# Shaping a nanobody against ribosomal protein uL22

The target was uL22, a protein of the large ribosomal subunit. Its site centred on a largely hydrophobic helical surface, bordered by loops bearing charged residues.

Target sequence: MSKVLIVAKGMGLKSTPSKLNLVADLIRGKDVSVAMMYLKFCRKKSAGYISKVLKSAVANAQANYNIDLDNLYVKEVLVGKSFSLRRIHARARGKACRVYKHYGNVIIKLFERI

Starting nanobody: QVQLVESGGGLVQAGGSLRLSCAASGFLGSNNFYHWYRQAPGKEREWVAAILTGDGLTHYADSVKGRFTISRDNAKNTVYLQMNSLKPEDTAVYYCNVVVQREDGGLDDYWGQGTQVTVSS

Structure prediction before any mutation:
């Protein structure tokens, strides 16, 4: 029998994969309720992004499978690159200034604990 | 630097109650993330309960829900674990843990020495 896998994705998040992964490490392997407490405690910007993705996964589990929040745990959190915006801004007198913006993706996979 | 001192452990008959205290000293923020863990002889350390002291949000392991209550007294920098309807299975060394957030955004944790709880049948 296959286990029920609940997945939620946050794509194009305005944070580097490195910063996203630091926060993701706090919740890997944890019960969802404990993971939510960690994300609420953590003051990093990336915690907000990951919290929204986690809440989406929980809502999906509850809506589609009637799974109680207390029976869910964070099986995997996958962090990857999305894209980077390379901007070159021409200034008066011919100077150019590079601005790099990095975007990351997060995938959260939940399993039901039996 | 944070130091935790647990107290309130002891010997109690099944069905009885104990209240554990975890007094914290040192540099703490306005919101702190406390946990209680326990370790029975020959077993791995088990998470029991958690509290965020800023808003009082709590969560409990299934094995203790309805019997144990975690609470805080922010004026005293102290967290409590009220343990009711104790069972022999609750026999363990109970540890207090606090997670603190550094200025760089990293998390450190600190542990108390542990307090023995023994529940006799």
């Amino acid at each position: 029998m296959s286990k029920v896998l609940i997945v939620a994705k946050g794509m194009g998040l305005k944070s580097t994969p490195s910063k996203l992964n630091l926060v993701a490490d706090l919740i890997r392997g944890k019960d969802v309720s404990v993971a939510m407490m960690y994300l609420k405690f953590c003051r990093k910007k990336s915690a907000g992004y990951i919290s929204k993705v986690l809440k989406s996964a929980v809502a999906n589990a509850q809506a589609n499978y009637n799974i109680d929040l207390d029976n869910l745990y964070v099986k995997e959190v996958l962090v990857g690159k999305s894209f980077s915006l390379r901007r070159i801004h021409a200034r008066a007198r011919g100077k150019a200034c590079r601005v790099y913006k990095h975007y990351g993706n997060v995938i959260i996979k939940l399993f039901e604990r039996i | 630097q944070v130091q935790l001192v647990e107290s309130g452990g002891g010997l109690v008959q099944a069905g009885g109650s104990l209240r554990l205290s975890c007094a914290a000293s040192g540099f703490l923020g306005s919101n702190n993330f406390y946990h209680w863990y326990r370790q029975a002889p020959g077993k791995e350390r088990e998470w029991v309960a958690a509290i965020l002291t800023g808003d009082g949000l709590t969560h409990y392991a299934d094995s203790v829900k309805g019997r144990f209550t975690i609470s805080r007294d922010n004026a005293k920098n102290t967290v409590y674990l009220q343990m009711n309807s104790l069972k022999p299975e609750d026999t363990a060394v109970y540890y207090c843990n606090v997670v603190v957030q550094r200025e760089d955004g990293g998390l450190d944790d600190y542990w108390g020495q542990g307090t023995q709880v023994t529940v006799s049948s």

Target Leu26, Val34, Met37, Tyr38 and Phe41 formed the hydrophobic surface, with basic Lys40, Arg43 and Lys44 and acidic Asp31, Asp68 and Asp70 around it. Numbering runs sequentially along each chain and follows no antibody scheme. All structures and outcomes were computed rather than measured, by comparing how predicted interfaces scored. Each mutant was made from, and judged against, the current lead, initially the starting nanobody.

## Asn32→His + Gln101→Arg

With Asn32→His + Gln101→Arg, the nanobody scored above the start and became the current lead. In CDR1, His32 only grazed target Phe41, as asparagine had. In CDR3, Arg101 kept glutamine's hydrogen bond to the Phe41 backbone, but lost the one to target Arg43 and brought like charges together. Binder Val99 gained contact with target Tyr38. These contacts did not clearly explain the gain.

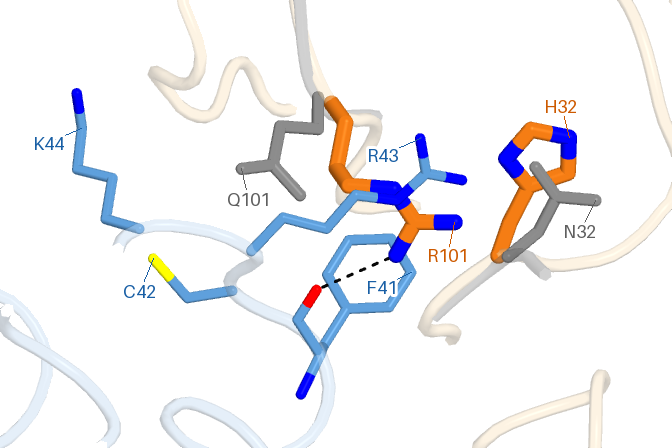
Asn32→His and Gln101→Arg beside target Phe41, Cys42, Arg43 and Lys44, with old side chains gray, new ones orange and target residues blue. Dashes in these pictures mark polar contacts in a single prediction; some don't hold up in repeat predictions, and the text doesn't count them.

## Phe33→Leu + His35→Leu

Phe33→Leu + His35→Leu was predicted to bind more tightly, and both CDR1 changes were kept. Leu33 retained phenylalanine's contacts with target Met37, Tyr38 and Phe41, while position 35 shifted from target Tyr38 to Val34. Binder Asp55 lost its salt bridge to target Lys40, and binder Glu44 gained one to target Arg113. The leucines may together have fitted the nonpolar helix more comfortably.

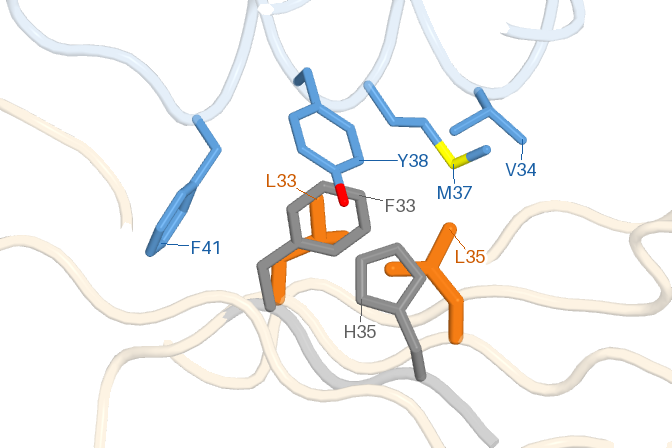
Phe33→Leu and His35→Leu with target Val34, Met37, Tyr38 and Phe41.

## Leu33→Phe + Gly105→Val

The Leu33→Phe + Gly105→Val mutant scored far below the current lead. Leu33 had lain against the hydrophobic surface, while Gly105 in CDR3 had only brushed target Lys44. No reliable binding arrangement emerged, so the loss could not be traced to either change.

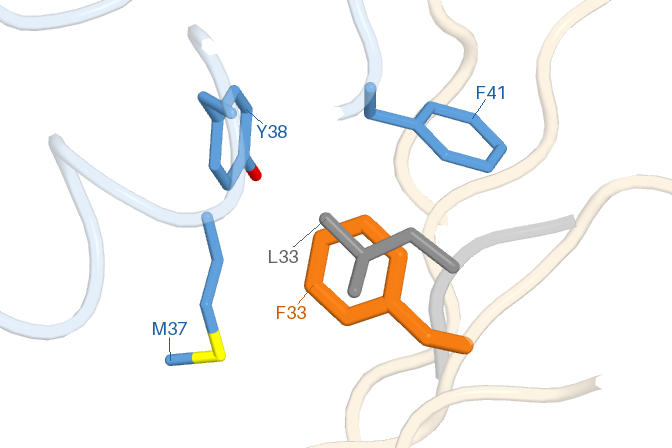
Leu33→Phe with target Met37, Tyr38 and Phe41.

## Leu33→Val + Arg101→Ser

Predicted binding was far weaker with Leu33→Val + Arg101→Ser. Both original residues had touched target Phe41, and the shorter replacements may have fallen short of it, although the complex was too uncertain to show this.

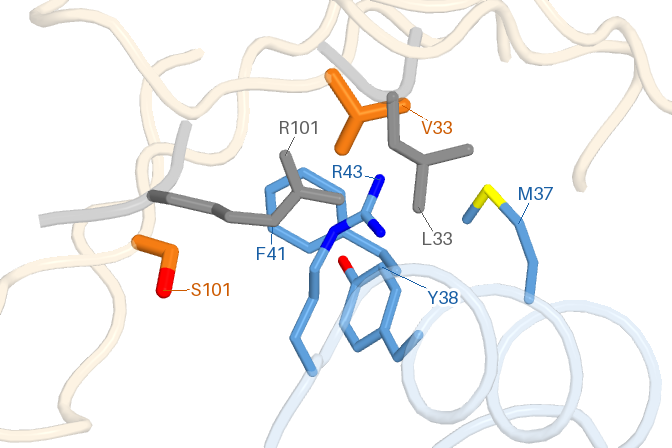
Leu33→Val and Arg101→Ser with target Met37, Tyr38, Phe41 and Arg43.

## Ala50→Met

Ala50→Met scored about level with the current lead and was not kept. At this CDR2 position, alanine had touched only target Met37, whereas methionine also reached Ser33 and Val34. Wider contact alone brought no evident benefit.

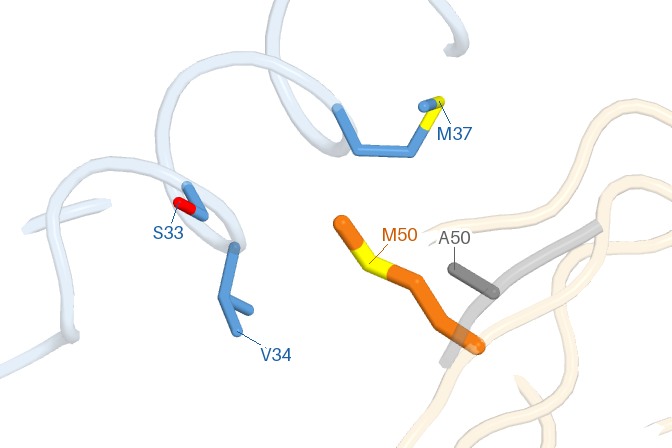
Ala50→Met with target Ser33, Val34 and Met37.

## Arg101→Leu

The Arg101→Leu mutant was predicted to bind far more weakly. Arginine had rested against target Phe41 and Arg43 and hydrogen-bonded to the Phe41 backbone; with leucine, the nanobody could not be placed reliably. Glutamine had also made that bond, which leucine's side chain cannot, suggesting a need for a long hydrogen-bond donor.

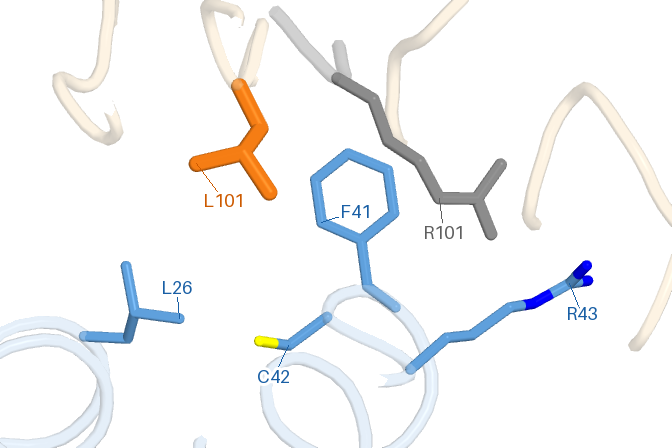
Arg101→Leu with target Leu26, Phe41, Cys42 and Arg43.

## Ala50→Tyr

Ala50→Tyr scored above the current lead and was carried forward. Tyrosine covered target Val34 as well as Met37. Nearby, binder His59 exchanged its contact with Met37 for hydrogen bonds to target Ser33 and Asp70, and binder Trp47 reached target Asp31, although the salt bridge to target Arg113 disappeared. Since methionine had made little difference, the rigid ring and its effect on neighbours probably mattered more than bulk.

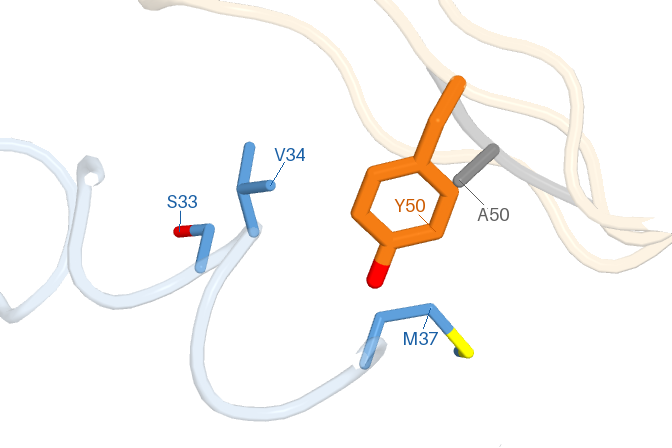
Ala50→Tyr with target Ser33, Val34 and Met37.

## Leu33→Pro + Asp109→Val

Leu33→Pro + Asp109→Val weakened predicted binding. Proline held target Met37 and Phe41 but lost Tyr38. In CDR3, Val109 still touched that tyrosine but could not replace aspartate's hydrogen bond to it. Binder Leu35 also left the ring, so a looser hold on Tyr38 was a plausible cause.

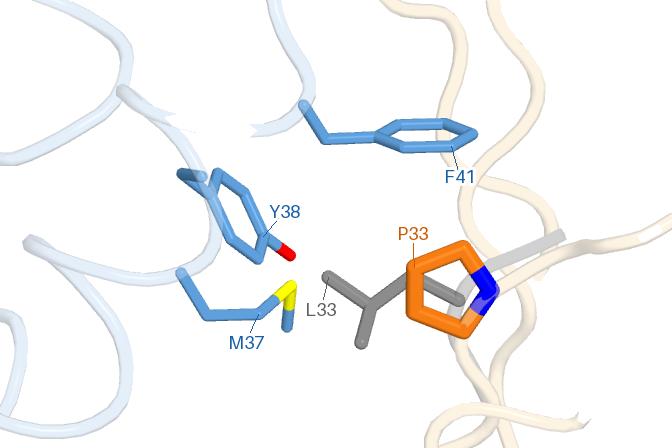
Leu33→Pro with target Met37, Tyr38 and Phe41.

## Leu35→Ile + Tyr50→Glu

With Leu35→Ile + Tyr50→Glu, the design fell far below the current lead. Leu35 had contacted target Val34 and Tyr38, and Tyr50 had covered Val34 and Met37; the mutant gave no dependable complex. A carboxylate on this nonpolar surface was probably costly, though isoleucine's different branching may have contributed.

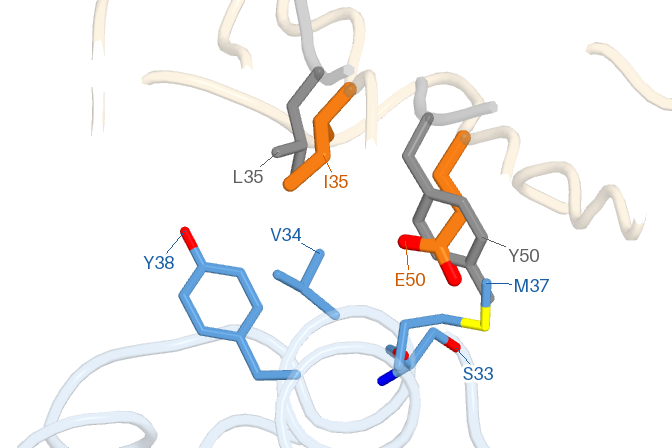
Leu35→Ile and Tyr50→Glu with target Ser33, Val34, Met37 and Tyr38.

## Leu33→Phe + Gly106→Glu

Leu33→Phe + Gly106→Glu was predicted to bind much more weakly. Phenylalanine touched the same target residues as leucine, and Glu106 in CDR3 formed a salt bridge with target Lys44, which glycine had scarcely reached. However, target Tyr38 lost its contact with binder Leu35 and its hydrogen bond with binder Asn97. Either the larger ring or the loss of a flexible glycine may have unsettled the centre.

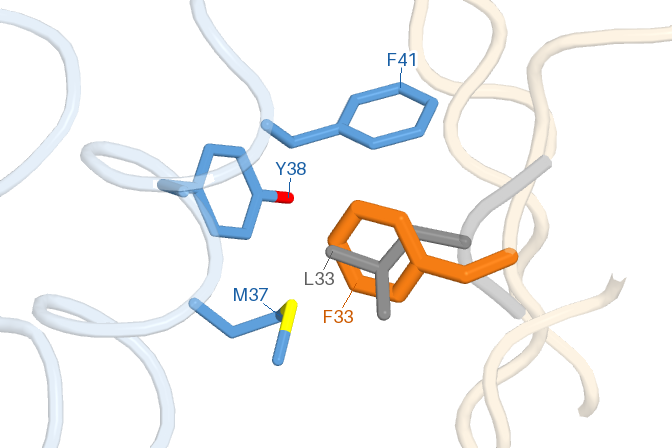
Leu33→Phe beside target Met37, Tyr38 and Phe41.

## Leu57→Lys

The Leu57→Lys mutant scored below the current lead. This CDR2 leucine had only skimmed target Met37 and Lys40, and lysine put a positive charge near the latter. Repulsion may have shifted the interface, since binder Leu33 lost target Phe41 and binder Leu35 lost target Tyr38.

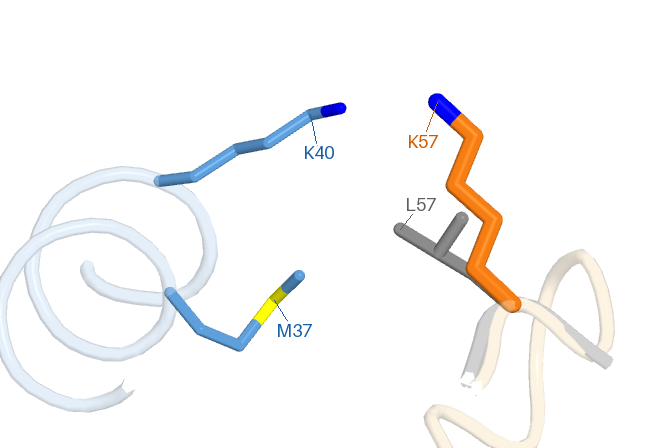
Leu57→Lys with target Met37 and Lys40.

## Val99→Met

A large drop in predicted binding followed Val99→Met in CDR3. Methionine lay against target Tyr38 and Phe41, as valine had. Yet Tyr38 lost its hydrogen bonds to binder Asn97 and Asp109 and its contact with binder Leu107, gaining a bond to binder Tyr37 instead. The longer side chain apparently disturbed a close fit.

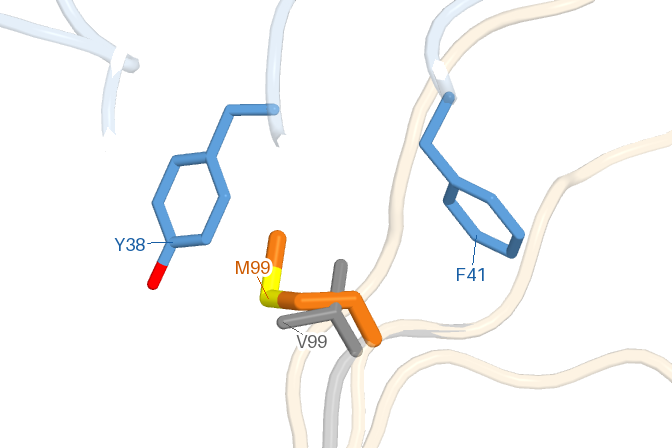
Val99→Met with target Tyr38 and Phe41.

## Arg101→Gln + Leu107→Ile

Arg101→Gln + Leu107→Ile, both in CDR3, scored far below the current lead. Gln101 kept the bond to the target Phe41 backbone but no longer touched Arg43. Ile107 preserved leucine's contacts with target Leu26, Tyr38, Phe41 and Cys42. Elsewhere, binder Leu33 and Leu35 lost target Tyr38, and binder Tyr50 lost target Val34, suggesting that the pair altered how the nanobody sat.

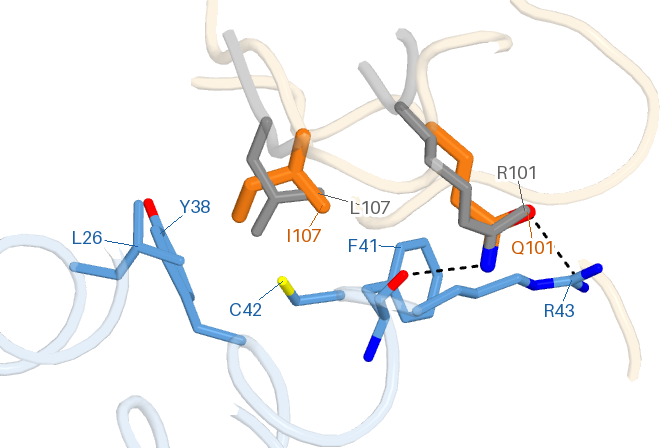
Arg101→Gln and Leu107→Ile with target Leu26, Tyr38, Phe41, Cys42 and Arg43.

## Leu35→Phe + Tyr50→Arg

Much weaker binding was predicted for Leu35→Phe + Tyr50→Arg. Phe35 retained leucine's partners, target Val34 and Tyr38, but Arg50 kept only Met37, and binder His59 lost its hydrogen bonds to target Ser33 and Asp70. Contacts that had arrived with Tyr50 thus left with it, though Phe35 may have shared responsibility.

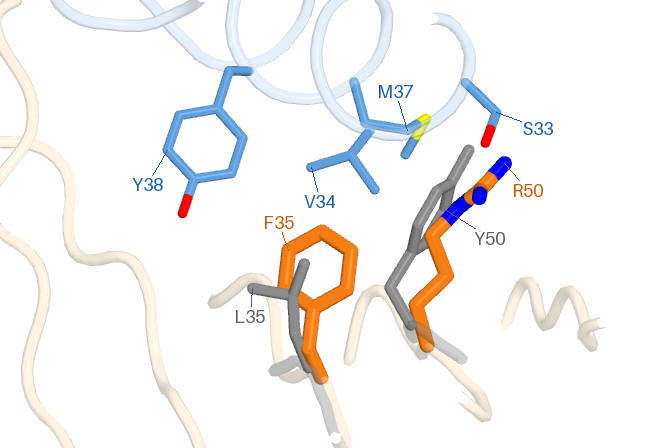
Leu35→Phe and Tyr50→Arg with target Ser33, Val34, Met37 and Tyr38.

## Gly29→Ser

Gly29→Ser left predicted binding essentially unchanged and was not adopted. Neither residue at this CDR1 position made persistent contact with the target, which probably explained the tolerance.

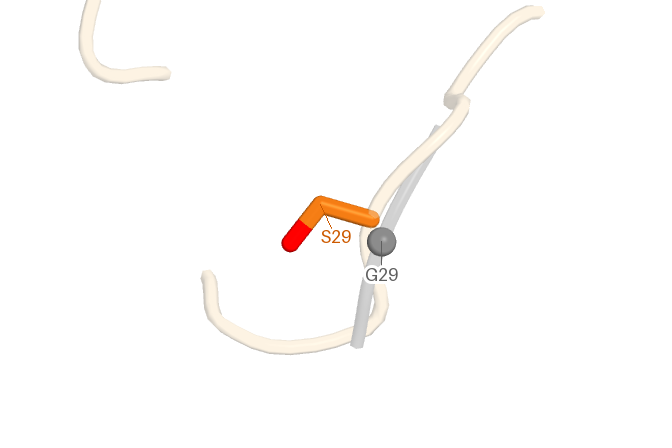
Gly29→Ser, with no target residue near enough to be drawn.

## Tyr50→Ala + Leu107→Ile

The Tyr50→Ala + Leu107→Ile mutant scored far below the current lead. Ala50 kept target Met37 but lost Val34, while Ile107 kept target Leu26 and Phe41 but lost Tyr38 and Cys42. Hydrogen bonds from binder Asn97 to target Tyr38 and from binder Asp104 to target Lys44 also vanished. Removing tyrosine reversed an earlier gain, and isoleucine may have deepened the loss.

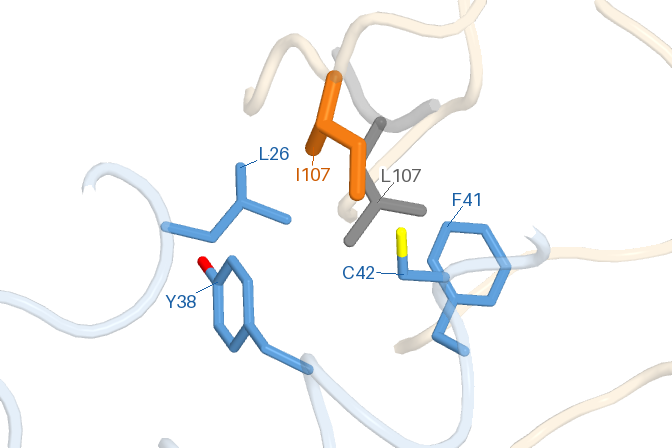
Leu107→Ile with target Leu26, Tyr38, Phe41 and Cys42.

## Asn32→His + Phe33→Leu + His35→Leu + Ala50→Tyr + Gln101→Arg

The best design overall combined these five changes. It scored far above the start, with a confidently predicted interface.

Final nanobody: QVQLVESGGGLVQAGGSLRLSCAASGFLGSNHLYLWYRQAPGKEREWVAYILTGDGLTHYADSVKGRFTISRDNAKNTVYLQMNSLKPEDTAVYYCNVVVRREDGGLDDYWGQGTQVTVSS

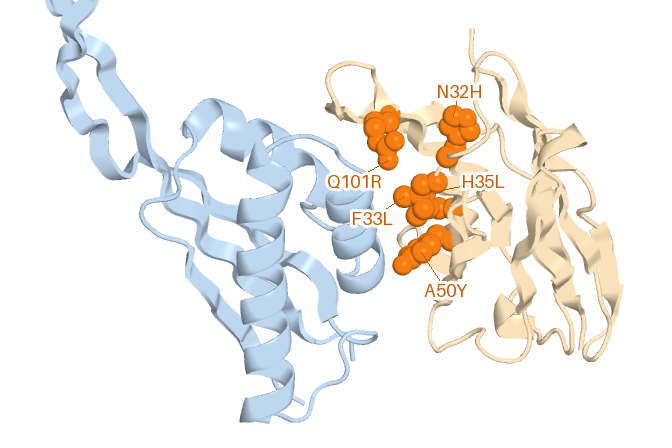
The whole final complex, with the target pale blue, the binder pale orange and the side chains that differ from the start as orange spheres.

## What the target wanted from a binder

The predictions favored closely fitted aliphatic side chains around target Tyr38 and Phe41, supplied by binder Leu33, Leu35, Val99 and Leu107, although the leucines were only ever varied in paired changes. They also favored tyrosine at binder position 50, over target Val34 and Met37, and a long hydrogen-bond donor such as arginine at 101, reaching the Phe41 backbone. Polar contacts completed the interface: binder Asn97 and Asp109 with target Tyr38, binder His59 and Lys65 with target Asp70, and binder Asp104 with target Lys44.

The predictions disfavored methionine at binder position 99, leucine at 101 and lysine at 57. On the less direct evidence of paired changes, they also disfavored a charge at 50, isoleucine at 107 and replacement of either CDR1 leucine. Above all, they favored preserving the packing and hydrogen bonds around target Tyr38, whose loss was not offset by a new salt bridge at the rim.